# Designing a minibinder against a RelE/StbE family toxin

The surface this binder covers is formed mainly by two helices and the neighbouring strands of its target, a bacterial addiction module toxin of the RelE/StbE family. Valine, isoleucine and aromatic side chains make a hydrophobic patch, bordered by lysines, histidines and a glutamine. All structures and binding outcomes here are computer predictions, not measurements.

Target sequence: MRKIEHTGQFKRDYKRETKGPHRQTLQSDFVAIVTALAHDQVLADKHHDHSLSGDWKDHRDCHVKPDLVLIYRKPDDNVLQLVRLGSHSELGL

Starting binder, 92 residues: ASSRSSRKRRYKSYQINYYLRYFKRIKRMLRNARRAAASGGSGSGEARSAIAVLIFLYELLEDILEDALEEEDDEDERSRRYRRRFLRLLLA

The two are predicted to dock like this:
């Protein structure tokens, strides 16, 4: 299982989401998705996991919920880095 | 001055109480995952992985709470170090 890291912006994003509309299920949804990603498991189709391009080169986007997006990357074989968390609007998507 | 001190204590109590429920939930999830991992059943591998993610999440929330308490105080690095030690004891 990969070592899990986060960016400073992810910490701020997560703090915001603890007070947001998803707060009741945030912890359980987060644990499930991140556990799967840390094991290189293929996420179910509903999560729409896909590569990003342009400014987000080498990053991926997956939907924890329909309007709760996790942006992450795997910079090497041993790390999962959590980069951003938020709605499409919060992330400018 | 005493009125300001009372408001600071109320804000700190509010921050602690707001996040305490999340910490209690994570601790419960950790206990359940540790029990499942120890059973050696078919789900024990998933339980061990969930433990690592739950520990990550616990540490992330500690950091968030620590920053929130710091924003309520005018403090230096020594004060930050002491507050971190206090939080570890409180949440233990």
């Amino acid at each position: 299982m990969r070592k899990i890291e986060h960016t400073g912006q992810f910490k701020r994003d997560y703090k915001r989401e603890t007070k947001g509309p998803h707060r009741q299920t945030l912890q359980s949804d987060f644990v499930a998705i991140v556990t799967a990603l840390a094991h290189d498991q293929v996420l179910a189709d509903k999560h729409h996991d896909h590569s990003l391009s342009g400014d987000w080169k080498d990053h991926r986007d997956c939907h924890v919920k329909p309007d709760l997006v996790l942006i992450y990357r795997k910079p090497d074989d041993n790390v999962l880095q959590l980069v951003r968390l938020g709605s499409h609007s919060e992330l400018g998507l | 001055a005493s009125s300001r001190s009372s408001r600071k204590r109320r804000y700190k109590s509010y921050q602690i109480n707001y996040y305490l429920r999340y910490f209690k939930r994570i601790k419960r999830m950790l206990r359940n995952a540790r029990r499942a991992a120890a059973s050696g059943g078919s789900g024990s591998g998933e339980a061990r992985s969930a433990i690592a993610v739950l520990i990550f999440l616990y540490e992330l929330l500690e950091d968030i709470l620590e920053d929130a308490l710091e924003e309520e105080d005018d403090e230096d690095e020594r004060s930050r170090r002491y507050r971190r030690r206090f939080l570890r004891l409180l949440l233990a």

The binder's second helix lays Val53, Phe56, Leu57 and Leu60 across the patch, while its Asp63 and Asp67 form salt bridges with target Lys11. Its first helix meets target Thr18, Lys19 and Gln27. Each mutant is made from, and compared with, the best design so far, and its edits are kept only if it improves on that design.

## Mutant 1

What is the impact of arginine 25 to alanine and valine 53 to phenylalanine on binding strength?

Prediction: Computed strength decreases sharply.

Binder Val53 nestles among target Ile4, Val31, Val34 and Thr35, whereas binder Arg25 only grazes the surface. The mutant cannot be placed reliably, so crowding by the larger ring is plausible but unconfirmed.

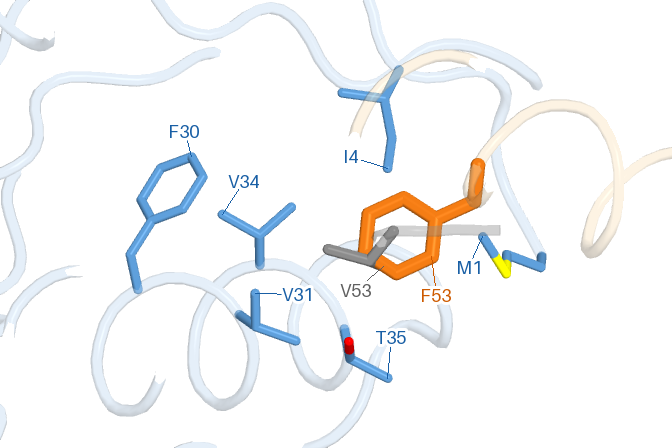
Valine 53 to phenylalanine, with the old side chain gray, the new one orange, and target residues including Ile4, Val31 and Val34 blue. Here and below, any dashes link polar atoms that lie close in one sampled model; a bond that most other predictions lack is treated as absent in the text.

## Mutant 2

Would alanine 50 to glycine and glutamate 71 to lysine compromise the binder's hold?

Prediction: Yes, a looser hold is expected.

Binder position 50 still brushes target Val31 and Thr35, but position 71 loses its faint contact with target Lys15. The binder shifts, and its Tyr18 and Tyr19 leave target Thr18. Glycine may destabilise the second helix, or the new lysine may repel target Lys15.

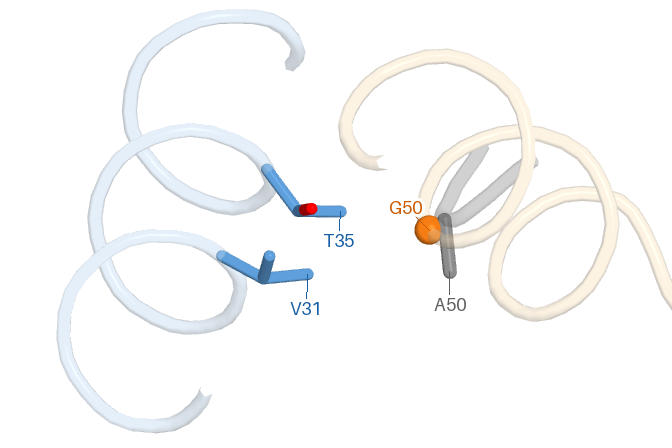
Alanine 50 to glycine, beside target Val31 and Thr35.

## Mutant 3

How do valine 53 to tryptophan, leucine 57 to tyrosine and leucine 60 to tyrosine affect the favourability of binding?

Prediction: Modelled favourability goes down steeply.

The original residues cover the hydrophobic patch, with binder Leu57 against target Tyr14 and Phe30. No dependable arrangement emerges for the mutant, perhaps because three larger rings cannot fit together.

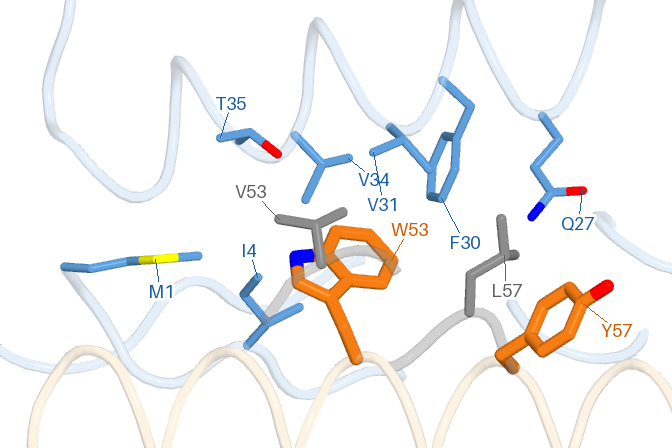
Valine 53 to tryptophan and leucine 57 to tyrosine, near target Ile4, Phe30 and Val34.

## Mutant 4

Should we expect leucine 60 to phenylalanine and aspartate 67 to glutamate to improve the binder?

Prediction: No, expect a large decline.

Binder Phe60 keeps leucine's contacts with target His6, Lys11 and Tyr14 and adds Phe10. Binder Glu67 preserves the salt bridge to target Lys11. These contacts do not explain the decline.

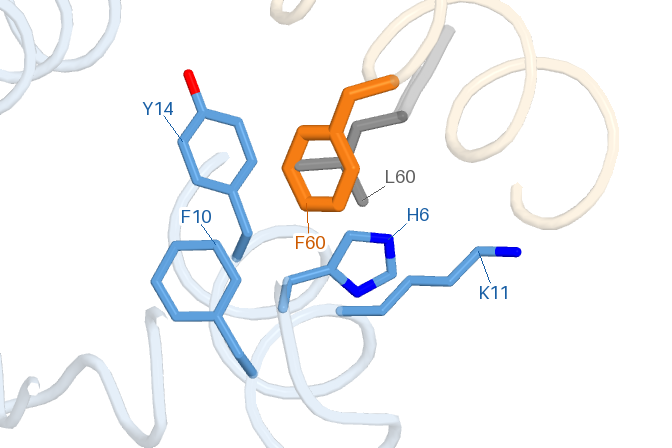
Leucine 60 to phenylalanine, among target His6, Phe10, Lys11 and Tyr14.

## Mutant 5

What do tyrosine 22 to histidine and phenylalanine 56 to valine do to binding strength?

Prediction: Computed strength decreases.

Binder His22 keeps the hydrogen bond to the backbone of target Thr18. However, where binder Phe56 spans target Ile4, His6, Phe30 and Leu82, valine reaches only Ile4. That lost packing is the likelier cause.

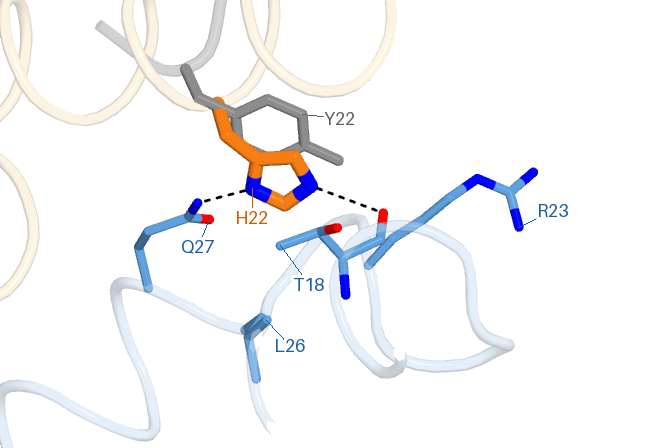
Tyrosine 22 to histidine, near target Thr18, Arg23 and Gln27.

## Mutant 6

Would isoleucine 26 to methionine, serine 49 to threonine and leucine 60 to tyrosine compromise the hold?

Prediction: Yes, the modelled hold is far weaker.

Beforehand, binder Ile26 rests on target Gln27, binder Ser49 hydrogen-bonds to target His39, and binder Leu60 lies against target Tyr14. The mutant's placement is too uncertain to show which edit matters.

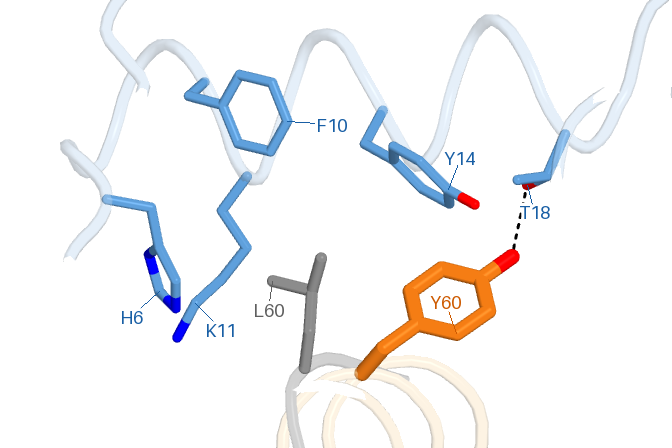
Leucine 60 to tyrosine, near target His6, Phe10, Lys11 and Tyr14.

## Mutant 7

How is the favourability of binding affected by alanine 52 to proline and phenylalanine 56 to tyrosine?

Prediction: Computed favourability goes up, making this the best design so far.

Binder Tyr56 retains the ring's packing and adds a hydrogen bond to target His6, while binder Pro52 touches target Met1 as alanine does. Elsewhere, binder Ser49 loses its hydrogen bond. A ring with a polar tip seems suited to this partly polar site, although proline may also contribute.

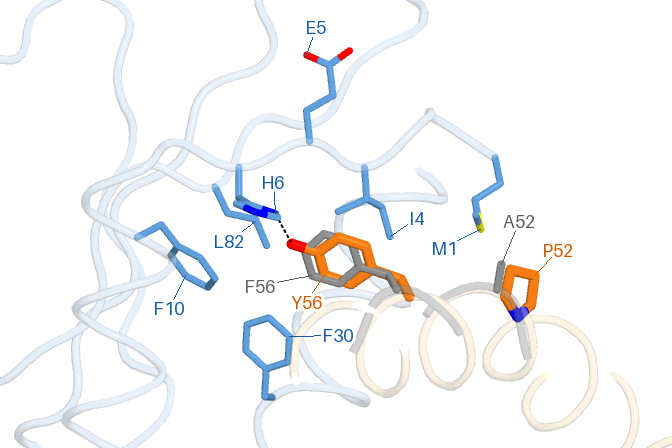
Phenylalanine 56 to tyrosine and alanine 52 to proline, with target Met1, Ile4, His6 and Phe30.

## Mutant 8

If we introduce tyrosine 19 to histidine, valine 53 to arginine and leucine 60 to phenylalanine, should the binder improve?

Prediction: No, expect a steep decline.

The mutant has no trustworthy bound structure. Binder Tyr19 normally leans on target Thr18, and binder Val53 has largely hydrophobic neighbours. Burying a charge among them is probably costly, though phenylalanine at position 60 also accompanies the decline in mutant 4.

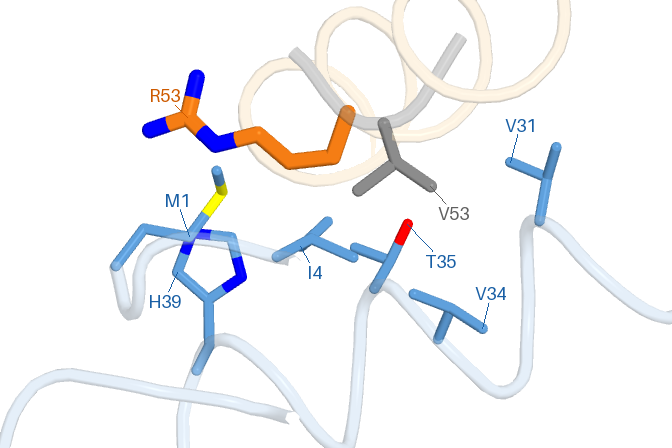
Valine 53 to arginine, laid onto the earlier design's pose near target Ile4, Val31, Val34 and Thr35.

## Mutant 9

What is the impact of tyrosine 56 to arginine and leucine 57 to phenylalanine on binding strength?

Prediction: Modelled strength decreases greatly.

Binder Arg56 still hydrogen-bonds to target His6 but gives up Phe30 and Leu82, both of which binder Phe57 touches. The first helix loses its hydrogen bonds to target Thr18, suggesting that the new pair disturbs how the binder sits.

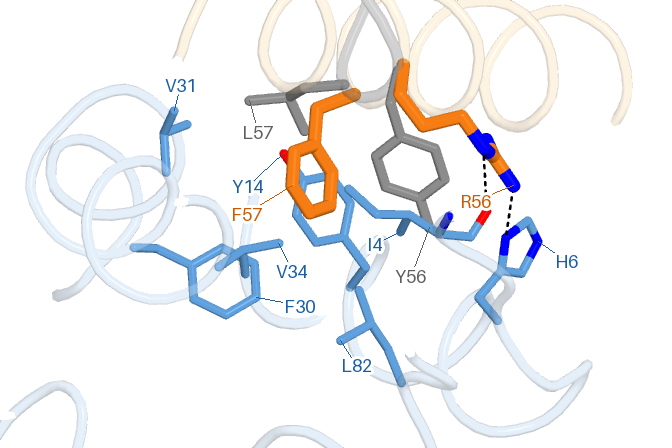
Tyrosine 56 to arginine and leucine 57 to phenylalanine, with target His6, Tyr14, Phe30 and Leu82.

## Mutant 10

Would tyrosine 19 to phenylalanine and isoleucine 64 to valine compromise the hold?

Prediction: Yes, it is expected to weaken.

Binder Phe19 only skims target Thr18, and the shorter binder Val64 keeps target Lys11 and Lys15 but no longer reaches Tyr14. Either loss of packing could be responsible.

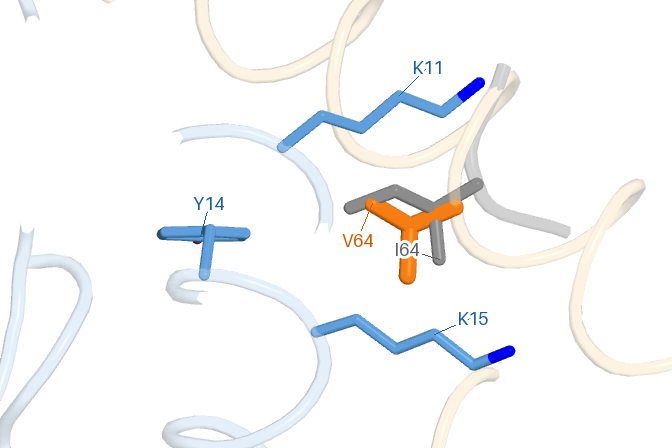
Isoleucine 64 to valine, beside target Lys11, Tyr14 and Lys15.

## Mutant 11

How do tyrosine 22 to proline, serine 49 to asparagine and leucine 60 to glutamate affect the favourability of binding?

Prediction: Computed favourability falls a long way.

Binder Pro22 loses tyrosine's hydrogen bonds and may distort the first helix. Binder Asn49 stays against target His39. Binder Glu60 trades packing against target Lys11 and Tyr14 for a hydrogen bond to His6, probably a poor exchange on a hydrophobic surface.

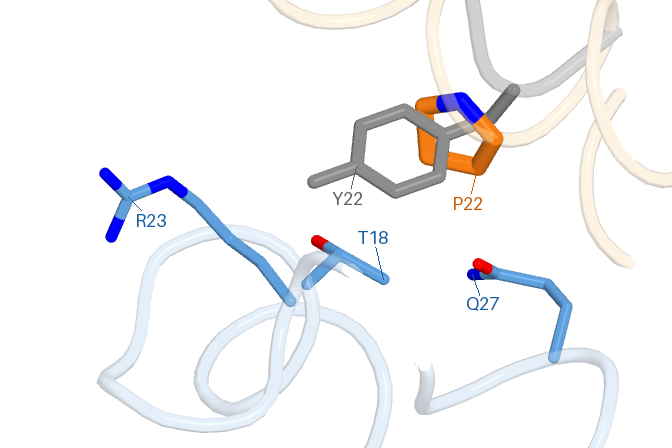
Tyrosine 22 to proline, near target Thr18, Arg23 and Gln27.

## Mutant 12

Should we expect improvement from alanine 50 to glutamate and tyrosine 56 to leucine?

Prediction: No, expect a decline.

Binder Glu50 makes fuller contact with target Val31 and Thr35. Binder Leu56, however, retains only target Ile4 and cannot hydrogen-bond to His6. As in mutant 5, an aliphatic side chain appears unable to replace the ring.

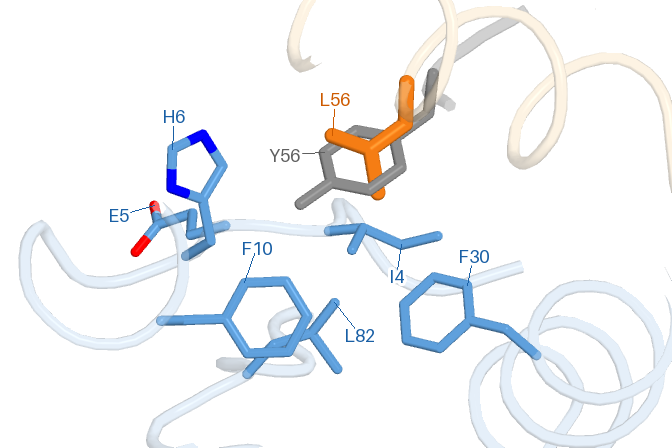
Tyrosine 56 to leucine, with target Ile4, His6, Phe30 and Leu82.

## Mutant 13

What do serine 49 to asparagine, tyrosine 56 to isoleucine and leucine 60 to tyrosine do to binding strength?

Prediction: Modelled strength decreases.

Binder Asn49 still meets target His39, but binder Ile56 touches only target Ile4. Binder Tyr60 takes over hydrogen bonding to target His6 and leaves Lys11. Tyrosine can apparently fit here, without making up for the missing ring at position 56.

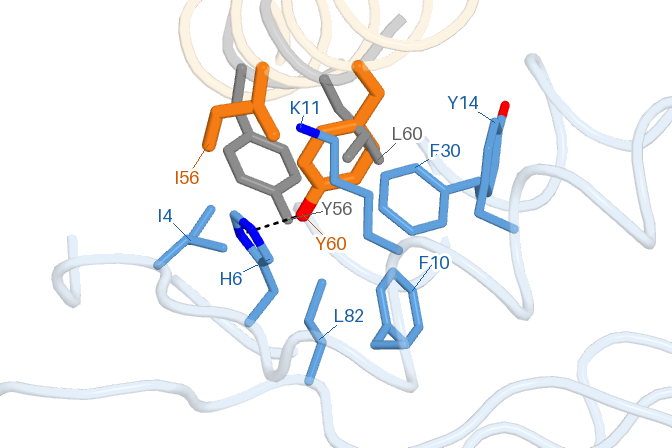
Leucine 60 to tyrosine and tyrosine 56 to isoleucine, near target Ile4, His6, Phe10 and Tyr14.

## Mutant 14

Would tyrosine 19 to asparagine and arginine 25 to asparagine compromise the hold?

Prediction: Yes, the computed hold loosens.

Binder Asn19 loses touch with target Thr18. Binder Asn25 hydrogen-bonds to target Gln27, replacing arginine's bond to the Gln24 backbone. A salt bridge from binder Glu71 to target Lys15 also disappears, so several losses may add up.

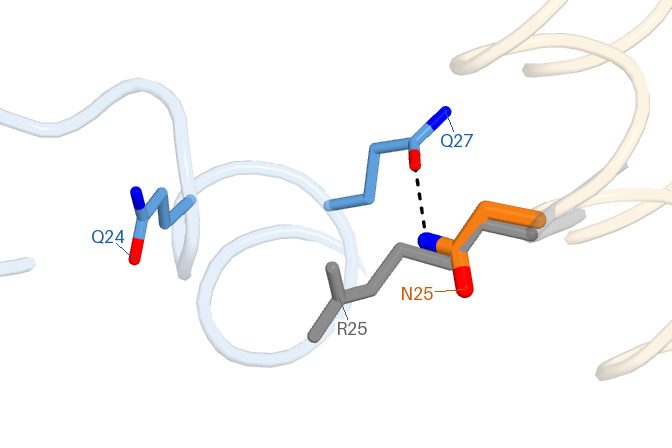
Arginine 25 to asparagine, beside target Gln24 and Gln27.

## Mutant 15

How is the favourability of binding affected by arginine 25 to tyrosine, serine 49 to asparagine and leucine 60 to proline?

Prediction: Modelled favourability drops sharply.

The original residues contact target Gln24, Gln27, His39, Lys11 and Tyr14, but the mutant finds no convincing position. Proline is a reasonable suspect, since it breaks backbone hydrogen bonding within the main binding helix.

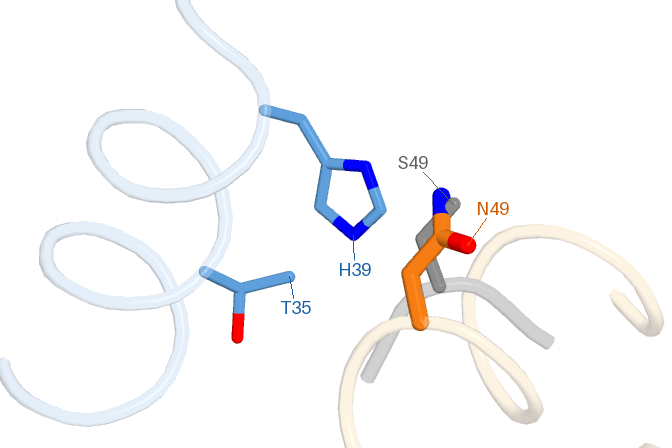
Serine 49 to asparagine, near target Thr35 and His39.

## Mutant 16

If we introduce glutamine 15 to aspartate, tyrosine 22 to asparagine and isoleucine 55 to glutamate, should the binder improve?

Prediction: Yes, improvement is expected, and this becomes the best design so far.

Binder position 15, previously unengaged, now forms a salt bridge with target Lys19. Binder Asn22 hydrogen-bonds to target Tyr14 and Gln27, giving up tyrosine's bond to Thr18. Position 55 has no lasting contact before or after. The new polar pairings plausibly explain the gain, though neither is tested alone.

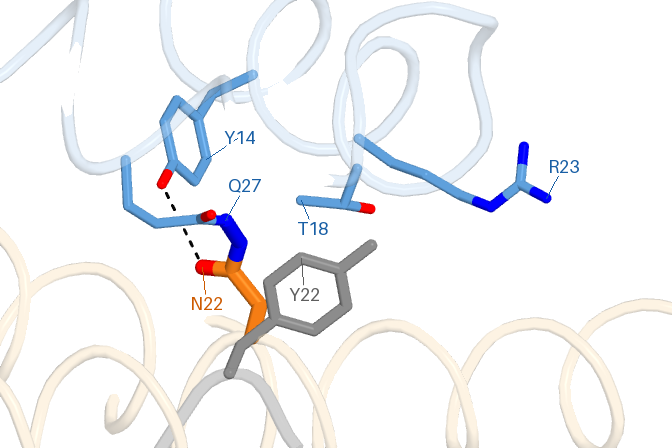
Tyrosine 22 to asparagine, among target Tyr14, Thr18, Arg23 and Gln27.

## Mutant 17

What is the impact of tyrosine 18 to glycine and methionine 29 to lysine on binding strength?

Prediction: Computed strength is essentially unaffected, so the edits are not kept.

Binder Gly18 loses the ring's contacts with target Lys19 and Arg23. Binder Lys29 replaces methionine's packing against target Gln27 and Ser28 with a hydrogen bond to Ser28. These positions may be tolerant, or the effects may cancel.

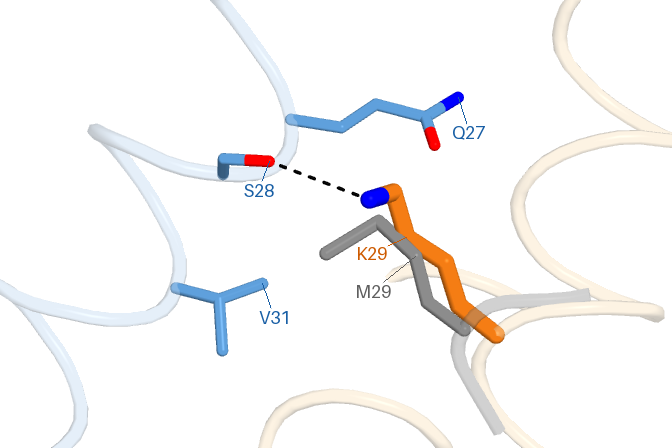
Methionine 29 to lysine, near target Gln27, Ser28 and Val31.

## The final design

Mutant 16 is the best overall and is predicted to bind far better than the start. It carries Pro52 and Tyr56 from mutant 7, plus Asp15, Asn22 and Glu55.

Final sequence: ASSRSSRKRRYKSYDINYYLRNFKRIKRMLRNARRAAASGGSGSGEARSAIPVLEYLYELLEDILEDALEEEDDEDERSRRYRRRFLRLLLA

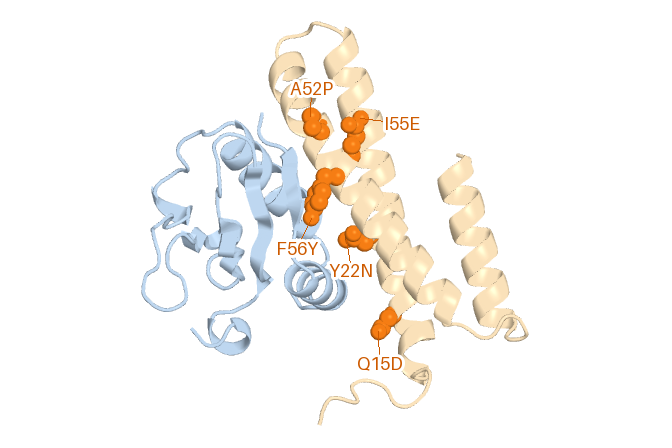
The final complex, with the target pale blue, the binder pale orange and side chains that differ from the start as orange spheres.

## What this target wants

Every mutant combines edits, so preferences at single positions are inferences. On the binder's second helix, the predictions favour compact Val53 against target Val31 and Val34, leucines at 57 and 60 against target Tyr14, and isoleucine at 64. Position 56 does best with a ring, especially tyrosine, which can hydrogen-bond to target His6.

Around this core, they favour polar partners: binder Asp15 for target Lys19, and binder Asn22 for target Tyr14 and Gln27. Binder Asp63 and Asp67 pair with target Lys11, although removing their charges is untested.

The predictions argue against bulk or charge at binder position 53, rings at 57 or 60, glutamate at 60, proline at 22 or 60, and losing Tyr19 or the ring at 56.